Side-chain replacements in an antibody Fv against a cyanobacterial nucleotidyl transferase domain

Target, a polymerase nucleotidyl transferase domain-containing protein from Cyanobacteriota: MLPLLEQHQPAIAELCKQHGVDRLYVFGSVLRPDYRPGLSDLDFLVDFQPMSPVRKAHAFFGMRDALNHLLCADVDLVMLGAVRNPIIAREIAATRQQIYGA

Starting Fv: VH: QVQLQESGPGLVKPSETLSLTCTVSGGSTSAPVYYWGWIRQPPGKGLEWIGSINANGDTIYNPSLKSRVTISVDTSKNQFSLKMNSMTAADTAVYYCARISGNPASEGHPSSGGFFKYWGQGTLVTVSS VL: QSALTQPPSVSGAPGQRVAISCTGSSANIGAGNFVHWYQQLPRTAPKLLIYGNSHRRSGVPDRFSGSQSGTSASLVITGLQPEDEADYFCQSFDSSLKALVFGTGTKVTVL

In silico complex, binder last:
Amino acid sequence: MLPLLEQHQPAIAELCKQHGVDRLYVFGSVLRPDYRPGLSDLDFLVDFQPMSPVRKAHAFFGMRDALNHLLCADVDLVMLGAVRNPIIAREIAATRQQIYGA
Amino acid sequence: QVQLQESGPGLVKPSETLSLTCTVSGGSTSAPVYYWGWIRQPPGKGLEWIGSINANGDTIYNPSLKSRVTISVDTSKNQFSLKMNSMTAADTAVYYCARISGNPASEGHPSSGGFFKYWGQGTLVTVSS
Amino acid sequence: QSALTQPPSVSGAPGQRVAISCTGSSANIGAGNFVHWYQQLPRTAPKLLIYGNSHRRSGVPDRFSGSQSGTSASLVITGLQPEDEADYFCQSFDSSLKALVFGTGTKVTVL
């Protein structure tokens, strides 16, 4: 796991709790040797606890903004539940690393 | 950081086909969670979304243009492309490629409710005899 | 009949406040679809400023703020600066057209 994420793990966990996050994953370039801090986006997958679509949308943008500020990085956040293509879902499952949740 | 660059001819004759390519650097077209889109802007006018595609070829078109448009992706070259048939003077515009970040409130397909985070510089395409 | 309508222009002196409206309908903003805002400087590509109604993109000054109410949205610029002179576009998804739609655009002039 990227040292930046390990350093901030308690704060990330608190943000997840505050925004109703069930699971949070990192994927993509952050897991590769060619990741460039400050130049590469940080890509997260999120799954929320059950909530209304409006509340979930606010939680999504709020969580993205909070991660952006915490990590001082350009953060992309993608809802895992919005990915319906089974090929995409398998690739994500094979390459992602869980950083929050049970 | 993700960078996008459009390439292709700046002049197209009426009734012919426009073909543009967008080259992606600082990021990858192979991650299916990202969509890549085309937008156009007639000189001095507003913006029109044309369509978008992901690494698996999952494609959404603006219904007003769908009959004339094909978008494709070549992940081995880190590129995606636009073809637009039957060009007319009304199609003269600056054409942009862009990466789309999803909108979680959108029902169904993630790119259909998205926003355009990274843009290419744009390329002017003029339709003239 | 644009799906999202904006005033053609607004103006203000340096340091003043300007507001740009984005008027939609029950098919787009009124359906609960989020509004995003772009700045376009002369002869350049649009740049994302605001996403999800009110969230600023990293690096965007806090004098830019967005809001949504009913079928409309607003971009507010406080402490207007000369470099804010640009075209501004709102954008959303229209459920009736089944398309991403942009507003008609607003030119901000700094006096």
């Amino acid at each position: 796991m990227l040292p930046l994420l390990e350093q901030h793990q308690p704060a990330i966990a608190e943000l997840c709790k505050q925004h109703g996050v069930d699971r949070l994953y990192v994927f993509g370039s952050v897991l590769r040797p060619d990741y460039r801090p400050g130049l590469s986006d940080l890509d997260f997958l999120v799954d929320f606890q059950p909530m209304s679509p409006v509340r979930k949308a606010h939680a999504f943008f709020g969580m993205r903004d909070a991660l952006n500020h915490l990590l001082c990085a350009d953060v992309d956040l993608v809802m895992l539940g919005a990915v319906r293509n089974p090929i995409i879902a398998r690739e994500i499952a094979a390459t992602r690393q869980q950083i929050y949740g049970a | 950081q993700v960078q996008l660059q459009e390439s292709g001819p700046g002049l197209v004759k009426p009734s012919e086909t426009l073909s543009l390519t967008c080259t992606v650097s600082g990021g990858s077209t192979s991650a299916p969670v990202y969509y890549w889109g085309w937008i156009r802007q007639p000189p001095g006018k507003g913006l029109e979304w044309i369509g978008s595609i992901n690494a698996n070829g999952d494609t959404i078109y603006n219904p007003s243009l769908k009959s004339r448009v094909t978008i494709s992706v070549d992940t081995s070259k880190n590129q995606f492309s636009l073809k637009m048939n039957s060009m007319t003077a009304a199609d003269t515009a600056v054409y942009y490629c862009a990466r789309i970040s999803g909108n979680p409130a959108s029902e169904g397909h993630p790119s259909s409710g998205g926003f355009f985070k990274y843009w290419g510089q744009g390329t002017l395409v003029t339709v003239s005899s | 009949q644009s799906a999202l309508t904006q005033p053609p222009s607004v103006s203000g002196a340096p340091g003043q406040r300007v507001a740009i409206s984005c008027t939609g309908s029950s098919a787009n903003i009124g359906a609960g679809n989020f509004v995003h805002w772009y700045q376009q400087l002369p002869r350049t590509a649009p740049k994302l400023l605001i996403y999800g109604n009110s969230h600023r993109r990293s690096g965007v000054p806090d004098r830019f703020s967005g809001s949504q109410s009913g079928t409309s949205a607003s971009l507010v610029i406080t402490g207007l600066q000369p470099e804010d002179e640009a075209d501004y576009f709102c954008q959303s998804f229209d459920s009736s057209l089944k398309a991403l739609v942009f507003g008609t655009g607003t030119k901000v002039t700094v006096l």

The site combined a helical face (Ala57, Phe61, Arg64), hydrophobic strand residues (Phe27, Val78, Met79) and an acidic cluster (Asp41, Asp43, Asp74, Asp76). Binder residues are marked VH or VL and numbered sequentially along each chain; unmarked residues are the target's. All structures and binding effects here were computed, and would need confirming by experiment.

Design 1 was VH p.Asn54Arg/VL p.Tyr51Asn. VH Asn54 had no steady contact, while the framework residue VL Tyr51 lay against Phe61 and Arg64, hydrogen bonding to the latter. The pair was predicted to weaken binding, and no reliable pose emerged. Losing the ring against Phe61 may have contributed.

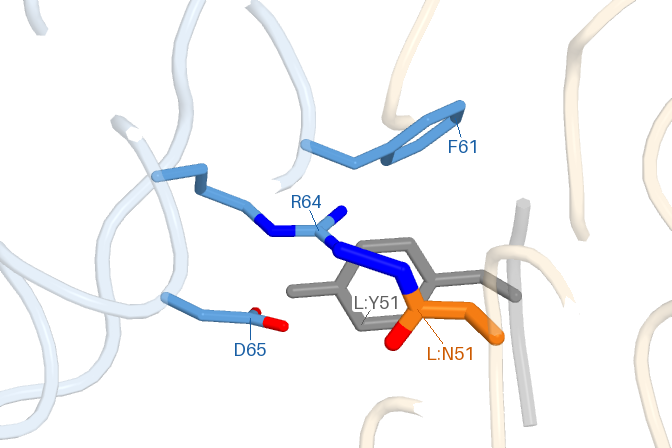
VL p.Tyr51Asn near Phe61, Arg64 and Asp65, with the old side chain gray, the new one orange and target residues blue. In every panel, a dashed line is a polar contact in that particular model; the text goes by what most predictions agree on, which may be fewer bonds.

Design 2 was VH p.Gly113Leu/VL p.His55Tyr/VL p.Ser95Asn. Only VL His55, in CDR-L2, had a steady contact, with Phe61. The design came out far ahead in the prediction and became the best design so far. VH Leu113 in CDR-H3 packed against Ala57 and Phe61, VL Tyr55 covered Phe61, Gly62 and Asp65, and VL Asn95 made no steady contact. Fuller burial of the helix probably helped, though no replacement was isolated.

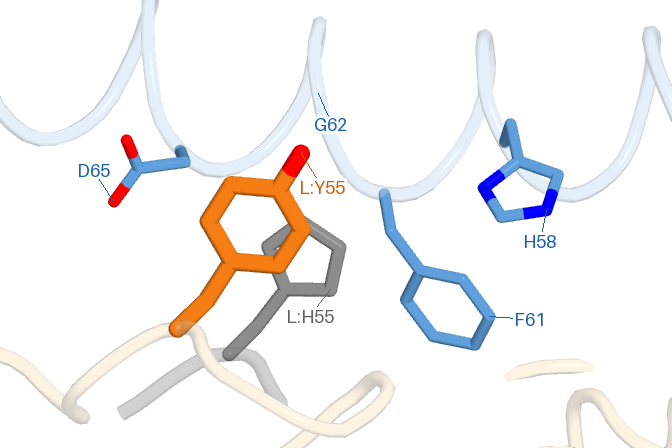
VL p.His55Tyr with His58, Phe61, Gly62 and Asp65.

Design 3 added VH p.Pro32Lys/VH p.Asn56Asp/VH p.Ser106Gly/VL p.Phe34Leu to design 2. VH Pro32 had touched Ile88, VH Asn56 had met Asn85 and Ile88, VH Ser106 had grazed Arg84, and VL Phe34 had covered Ala57, His58 and Phe61. The set was predicted to be strongly deleterious. With no trustworthy pose, loss of the aromatic ring on the helix was only one possible cause.

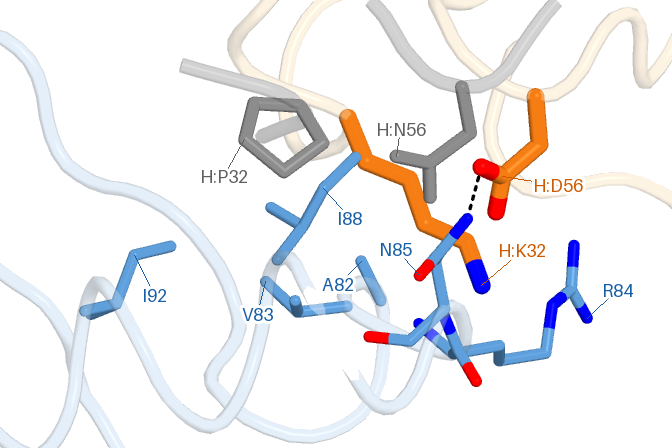
VH p.Pro32Lys/VH p.Asn56Asp beside Val83, Arg84, Asn85 and Ile88.

Design 4 was VH p.Asn56Ala/VL p.Gly52Phe/VL p.Tyr55Trp/VL p.Arg57Pro. Besides the VH Asn56 and VL Tyr55 contacts above, this involved VL Gly52, which brushed Phe61, and the salt bridge from VL Arg57 to Asp74. It fell far behind in the prediction and could not be placed with confidence. Larger rings may have crowded the helix, and proline could not supply the lost charge.

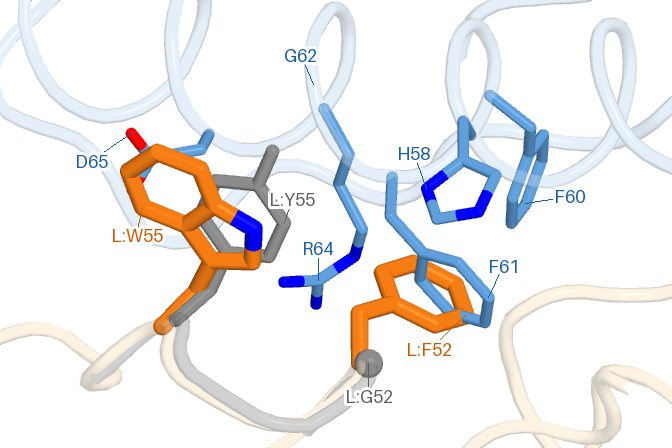
VL p.Tyr55Trp/VL p.Gly52Phe laid onto the earlier pose, near Phe61, Gly62, Arg64 and Asp65.

Design 5, VH p.Ser106Asp/VL p.Phe34Met/VL p.Tyr55Val, changed the serine near Arg84 and the VL Phe34 and VL Tyr55 rings on Phe61. It was predicted to weaken binding greatly, and its pose was uncertain. Methionine and valine are hydrophobic, but perhaps could not substitute for broad, flat rings.

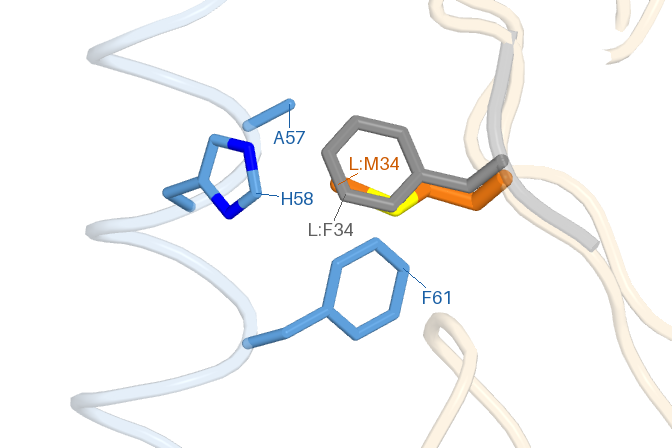
VL p.Phe34Met with Ala57, His58 and Phe61.

Design 6 was VH p.Tyr34Glu/VH p.Leu113Phe/VL p.Gly52His. VH Tyr34, in CDR-H1, had contacted Phe27, Asp43 and Asp76 and hydrogen bonded to Asp43; the other positions faced Phe61. The prediction put it far behind, without a dependable pose. Glutamate would be expected to repel the aspartates, and the added bulk near Phe61 may not have fitted.

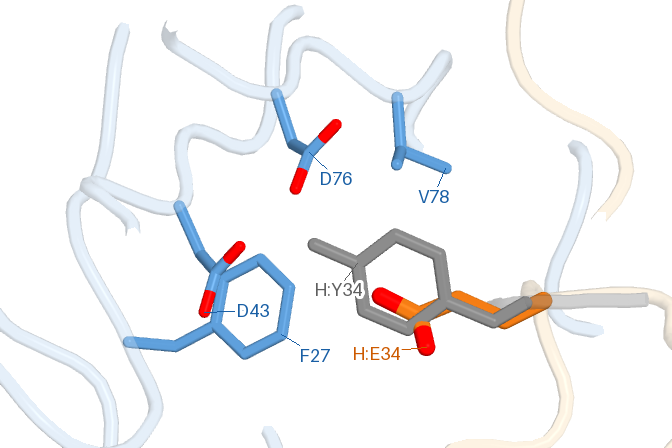
VH p.Tyr34Glu laid onto the earlier pose, among Phe27, Asp43, Asp76 and Val78.

Design 7 was VH p.Tyr34Phe/VH p.Lys117Pro/VL p.Arg56Lys. Alongside VH Tyr34 and its bond to Asp43, VH Lys117 had formed salt bridges with Asp74 and Asp76 despite the nearby Arg64, while VL Arg56 had grazed Asp65. The combination was predicted to be deleterious. VH Phe34 met Asp43, Asp76 and Val78 without hydrogen bonding, VH Pro117 had no steady contact, and VL Lys56 still skimmed Asp65. The acidic cluster had lost polar partners, a plausible cost.

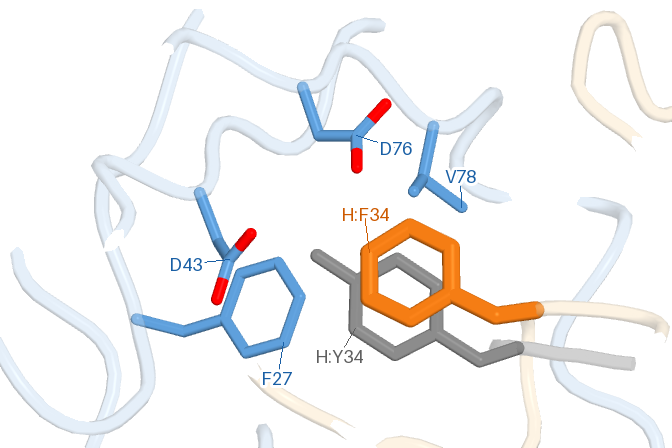
VH p.Tyr34Phe with Phe27, Asp43, Asp76 and Val78.

Design 8, VH p.Tyr34Arg/VL p.Tyr55Phe, changed the tyrosines facing Asp43 and Asp65, respectively. It was predicted to weaken binding substantially. VH Arg34 formed salt bridges with Asp41, Asp43 and Asp76 but left Phe27, and VL Phe55 no longer reached Asp65. VH Lys117 also lost its bridge to Asp76, and VH Tyr118 its hydrogen bond to Asp41. The arginine may have competed with existing partners for the same aspartates.

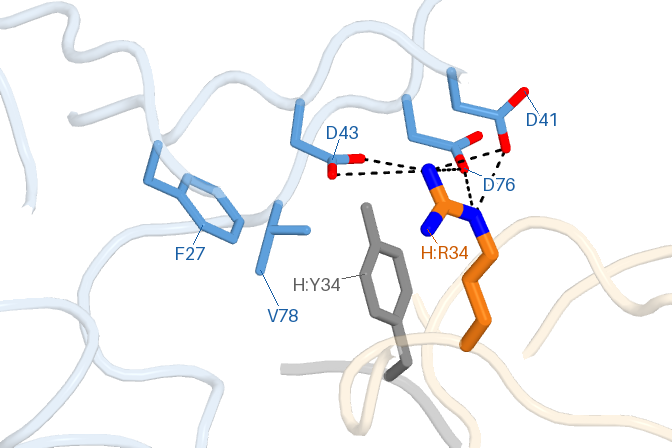
VH p.Tyr34Arg with Phe27, Asp41, Asp43 and Asp76.

Design 9 was VH p.Tyr34Phe/VH p.Glu107Asp/VL p.Tyr55Lys, changing the same tyrosines and a glutamate paired with Lys56. It came out behind in the prediction. VH Phe34 touched only Val78, the shorter VH Asp107 lost the salt bridge, and VL Lys55 met Phe61 and Asp65 but not Gly62. Any of these losses could have mattered.

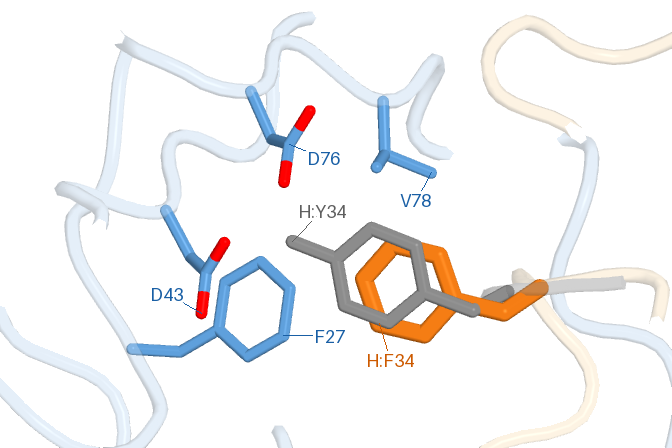
VH p.Tyr34Phe near Phe27, Asp43, Asp76 and Val78.

Design 10 was VH p.Tyr34Ile/VH p.Pro104Leu. In design 2, still the reference, VH Tyr34 spanned Phe27, Asp43 and Asp76, while VH Pro104 had no steady contact. The pair was predicted to strengthen binding and became the best design so far. VH Ile34 touched only Phe27, and VH Leu104 made no lasting contact. Nearby, VH Arg99 gained a salt bridge to Asp43 and VH Ser101 a hydrogen bond to Asp76, although VH Lys117 lost its bridge to Asp76. Isoleucine may have made room for these neighbors, but a leucine effect on loop shape was also possible.

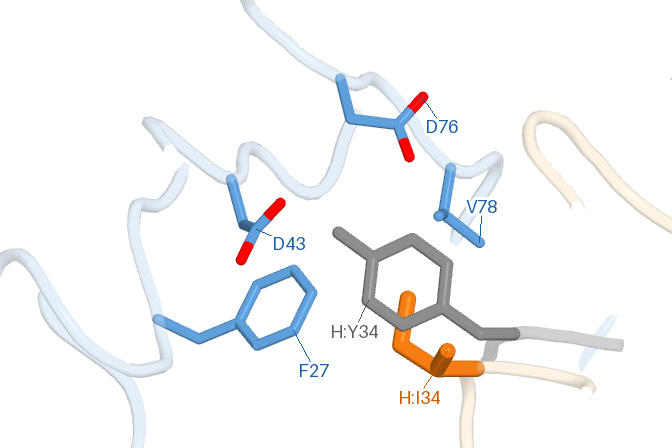
VH p.Tyr34Ile with Phe27, Asp43, Asp76 and Val78.

Design 11 added VH p.Pro32Arg/VH p.Gly102His to design 10. VH Pro32 had rested on Ile88, and VH Gly102 had sat just within reach of Phe60, Asp76, Leu77 and Val78. The change was predicted to be highly deleterious. VH Arg32 paired with Glu91, but VH His102 only grazed Asp76, the pose shifted, and CDR-H3 lost contacts with Met79. There was probably too little room for histidine against the strand.

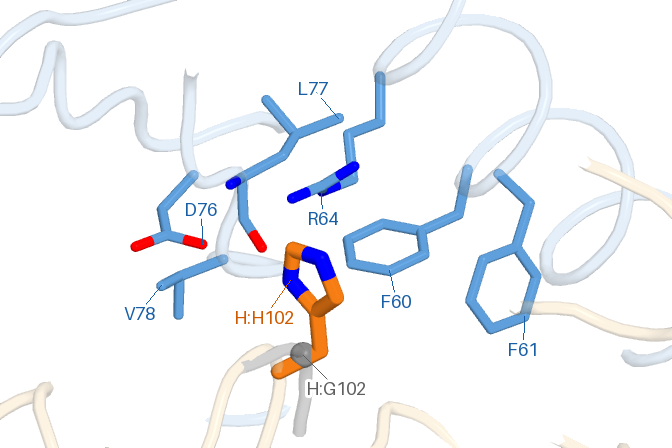
VH p.Gly102His with Phe60, Asp76, Leu77 and Val78.

Design 12 was VH p.Ile34Tyr/VH p.His109Pro. VH Ile34 had touched Phe27, and VH His109 had no steady partner. The pair was predicted to be roughly neutral and was not kept. VH Tyr34 regained its hydrogen bond to Asp43 while VH Arg99 lost its bridge there, and VH Pro109 brushed Pro53 and Val54. This suggested comparable ways of satisfying Asp43, and cautioned against crediting isoleucine alone for design 10.

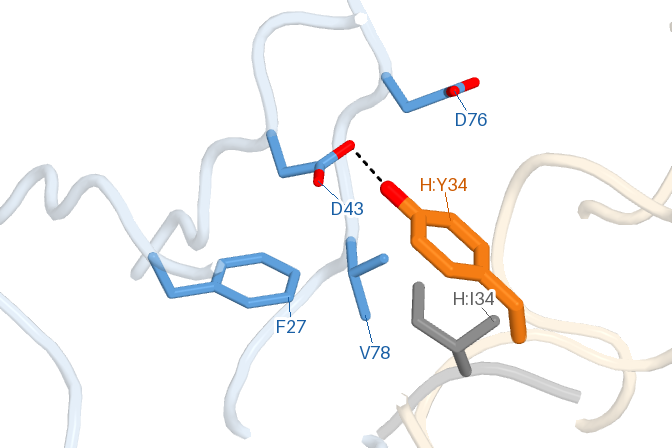
VH p.Ile34Tyr with Phe27, Asp43, Asp76 and Val78.

Design 13 was VH p.Asn56Asp/VH p.Glu107Asp/VL p.Phe34Tyr/VL p.Tyr55Lys. In design 10, VH Asn56 touched Ile88, VH Glu107 had a backbone hydrogen bond with Arg84, and both VL rings lay on Phe61. It came out far behind in the prediction, with no credible pose. More polar side chains may have suited the helix poorly, but the cause remained unresolved.

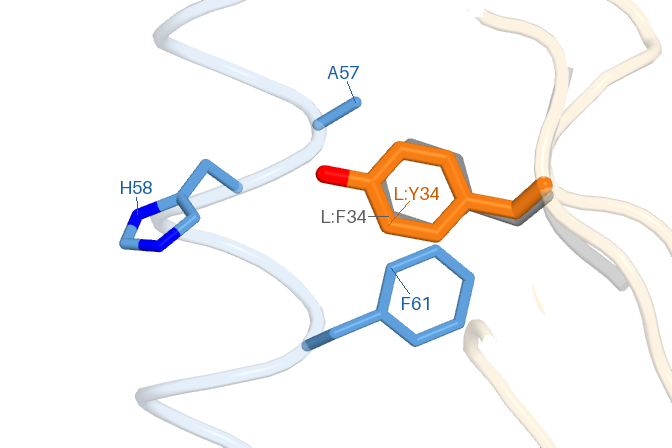
VL p.Phe34Tyr with Ala57, His58 and Phe61.

Design 14 was VH p.Ala55Gly/VH p.Asn56Asp/VH p.His109Pro/VH p.Pro110Phe. Of these residues, only VH Asn56 had a steady contact, with Ile88. The set was predicted to be beneficial and displaced design 10. VH Phe110 settled among Pro53, Lys56, Ala57, Met79 and Ala82, and VH Pro109 packed against Pro53. VH Gly55 and VH Asp56 had no steady contacts, but nearby VH Asp58 gained a salt bridge to Arg84. Filling the largely hydrophobic patch was a likely contributor, though not tested alone. VH p.Asn56Asp, also present in designs 3 and 13, was evidently tolerable in this setting.

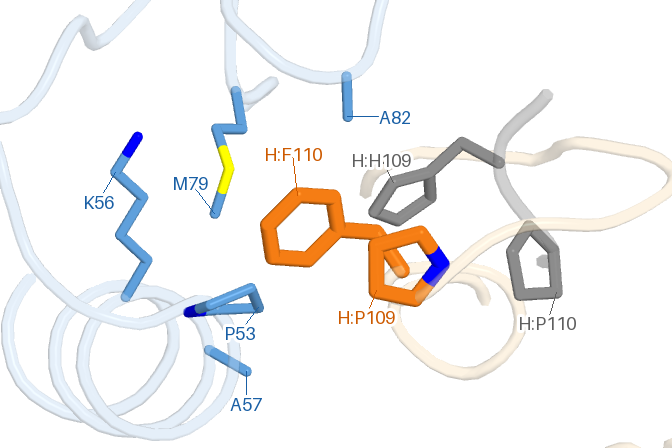
VH p.Pro110Phe/VH p.His109Pro with Pro53, Lys56, Ala57, Met79 and Ala82, the old binder laid onto the new pose.

Design 14, which also carried the replacements from designs 2 and 10, was the best overall. It had a confidently modelled interface and came out far ahead of the start in the prediction.

Final Fv: VH: QVQLQESGPGLVKPSETLSLTCTVSGGSTSAPVIYWGWIRQPPGKGLEWIGSINGDGDTIYNPSLKSRVTISVDTSKNQFSLKMNSMTAADTAVYYCARISGNLASEGPFSSLGFFKYWGQGTLVTVSS VL: QSALTQPPSVSGAPGQRVAISCTGSSANIGAGNFVHWYQQLPRTAPKLLIYGNSYRRSGVPDRFSGSQSGTSASLVITGLQPEDEADYFCQSFDNSLKALVFGTGTKVTVL

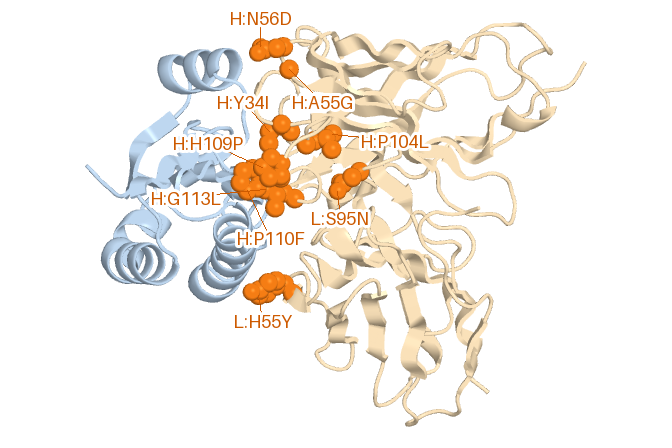
The final complex, with the target pale blue, the binder pale orange and side chains that differ from the start as orange spheres.

Overall, the predictions favored surrounding Phe61 with aromatic and hydrophobic side chains: VL Phe34, VL Tyr51, VL Tyr55, VH Leu113 and VH Phe115. They also favored a design that extended CDR-H3 packing toward Pro53 and Met79 through VH Pro109 and VH Phe110. The acidic cluster was served by the positive charges and hydrogen bond donors of VH Arg99, VH Ser101, VH Lys117, VH Tyr118 and VL Arg57, with VH Asp58 answering Arg84. At VH position 34, isoleucine or tyrosine kept contact with Phe27.

The predictions disfavored designs that put either charge at VH position 34, added bulk at VH Gly102 or VL Gly52, swapped the basic residues facing Asp74 for proline, or replaced the VL phenylalanine and tyrosines around Phe61. Because replacements were always combined, these are patterns rather than single-residue rules.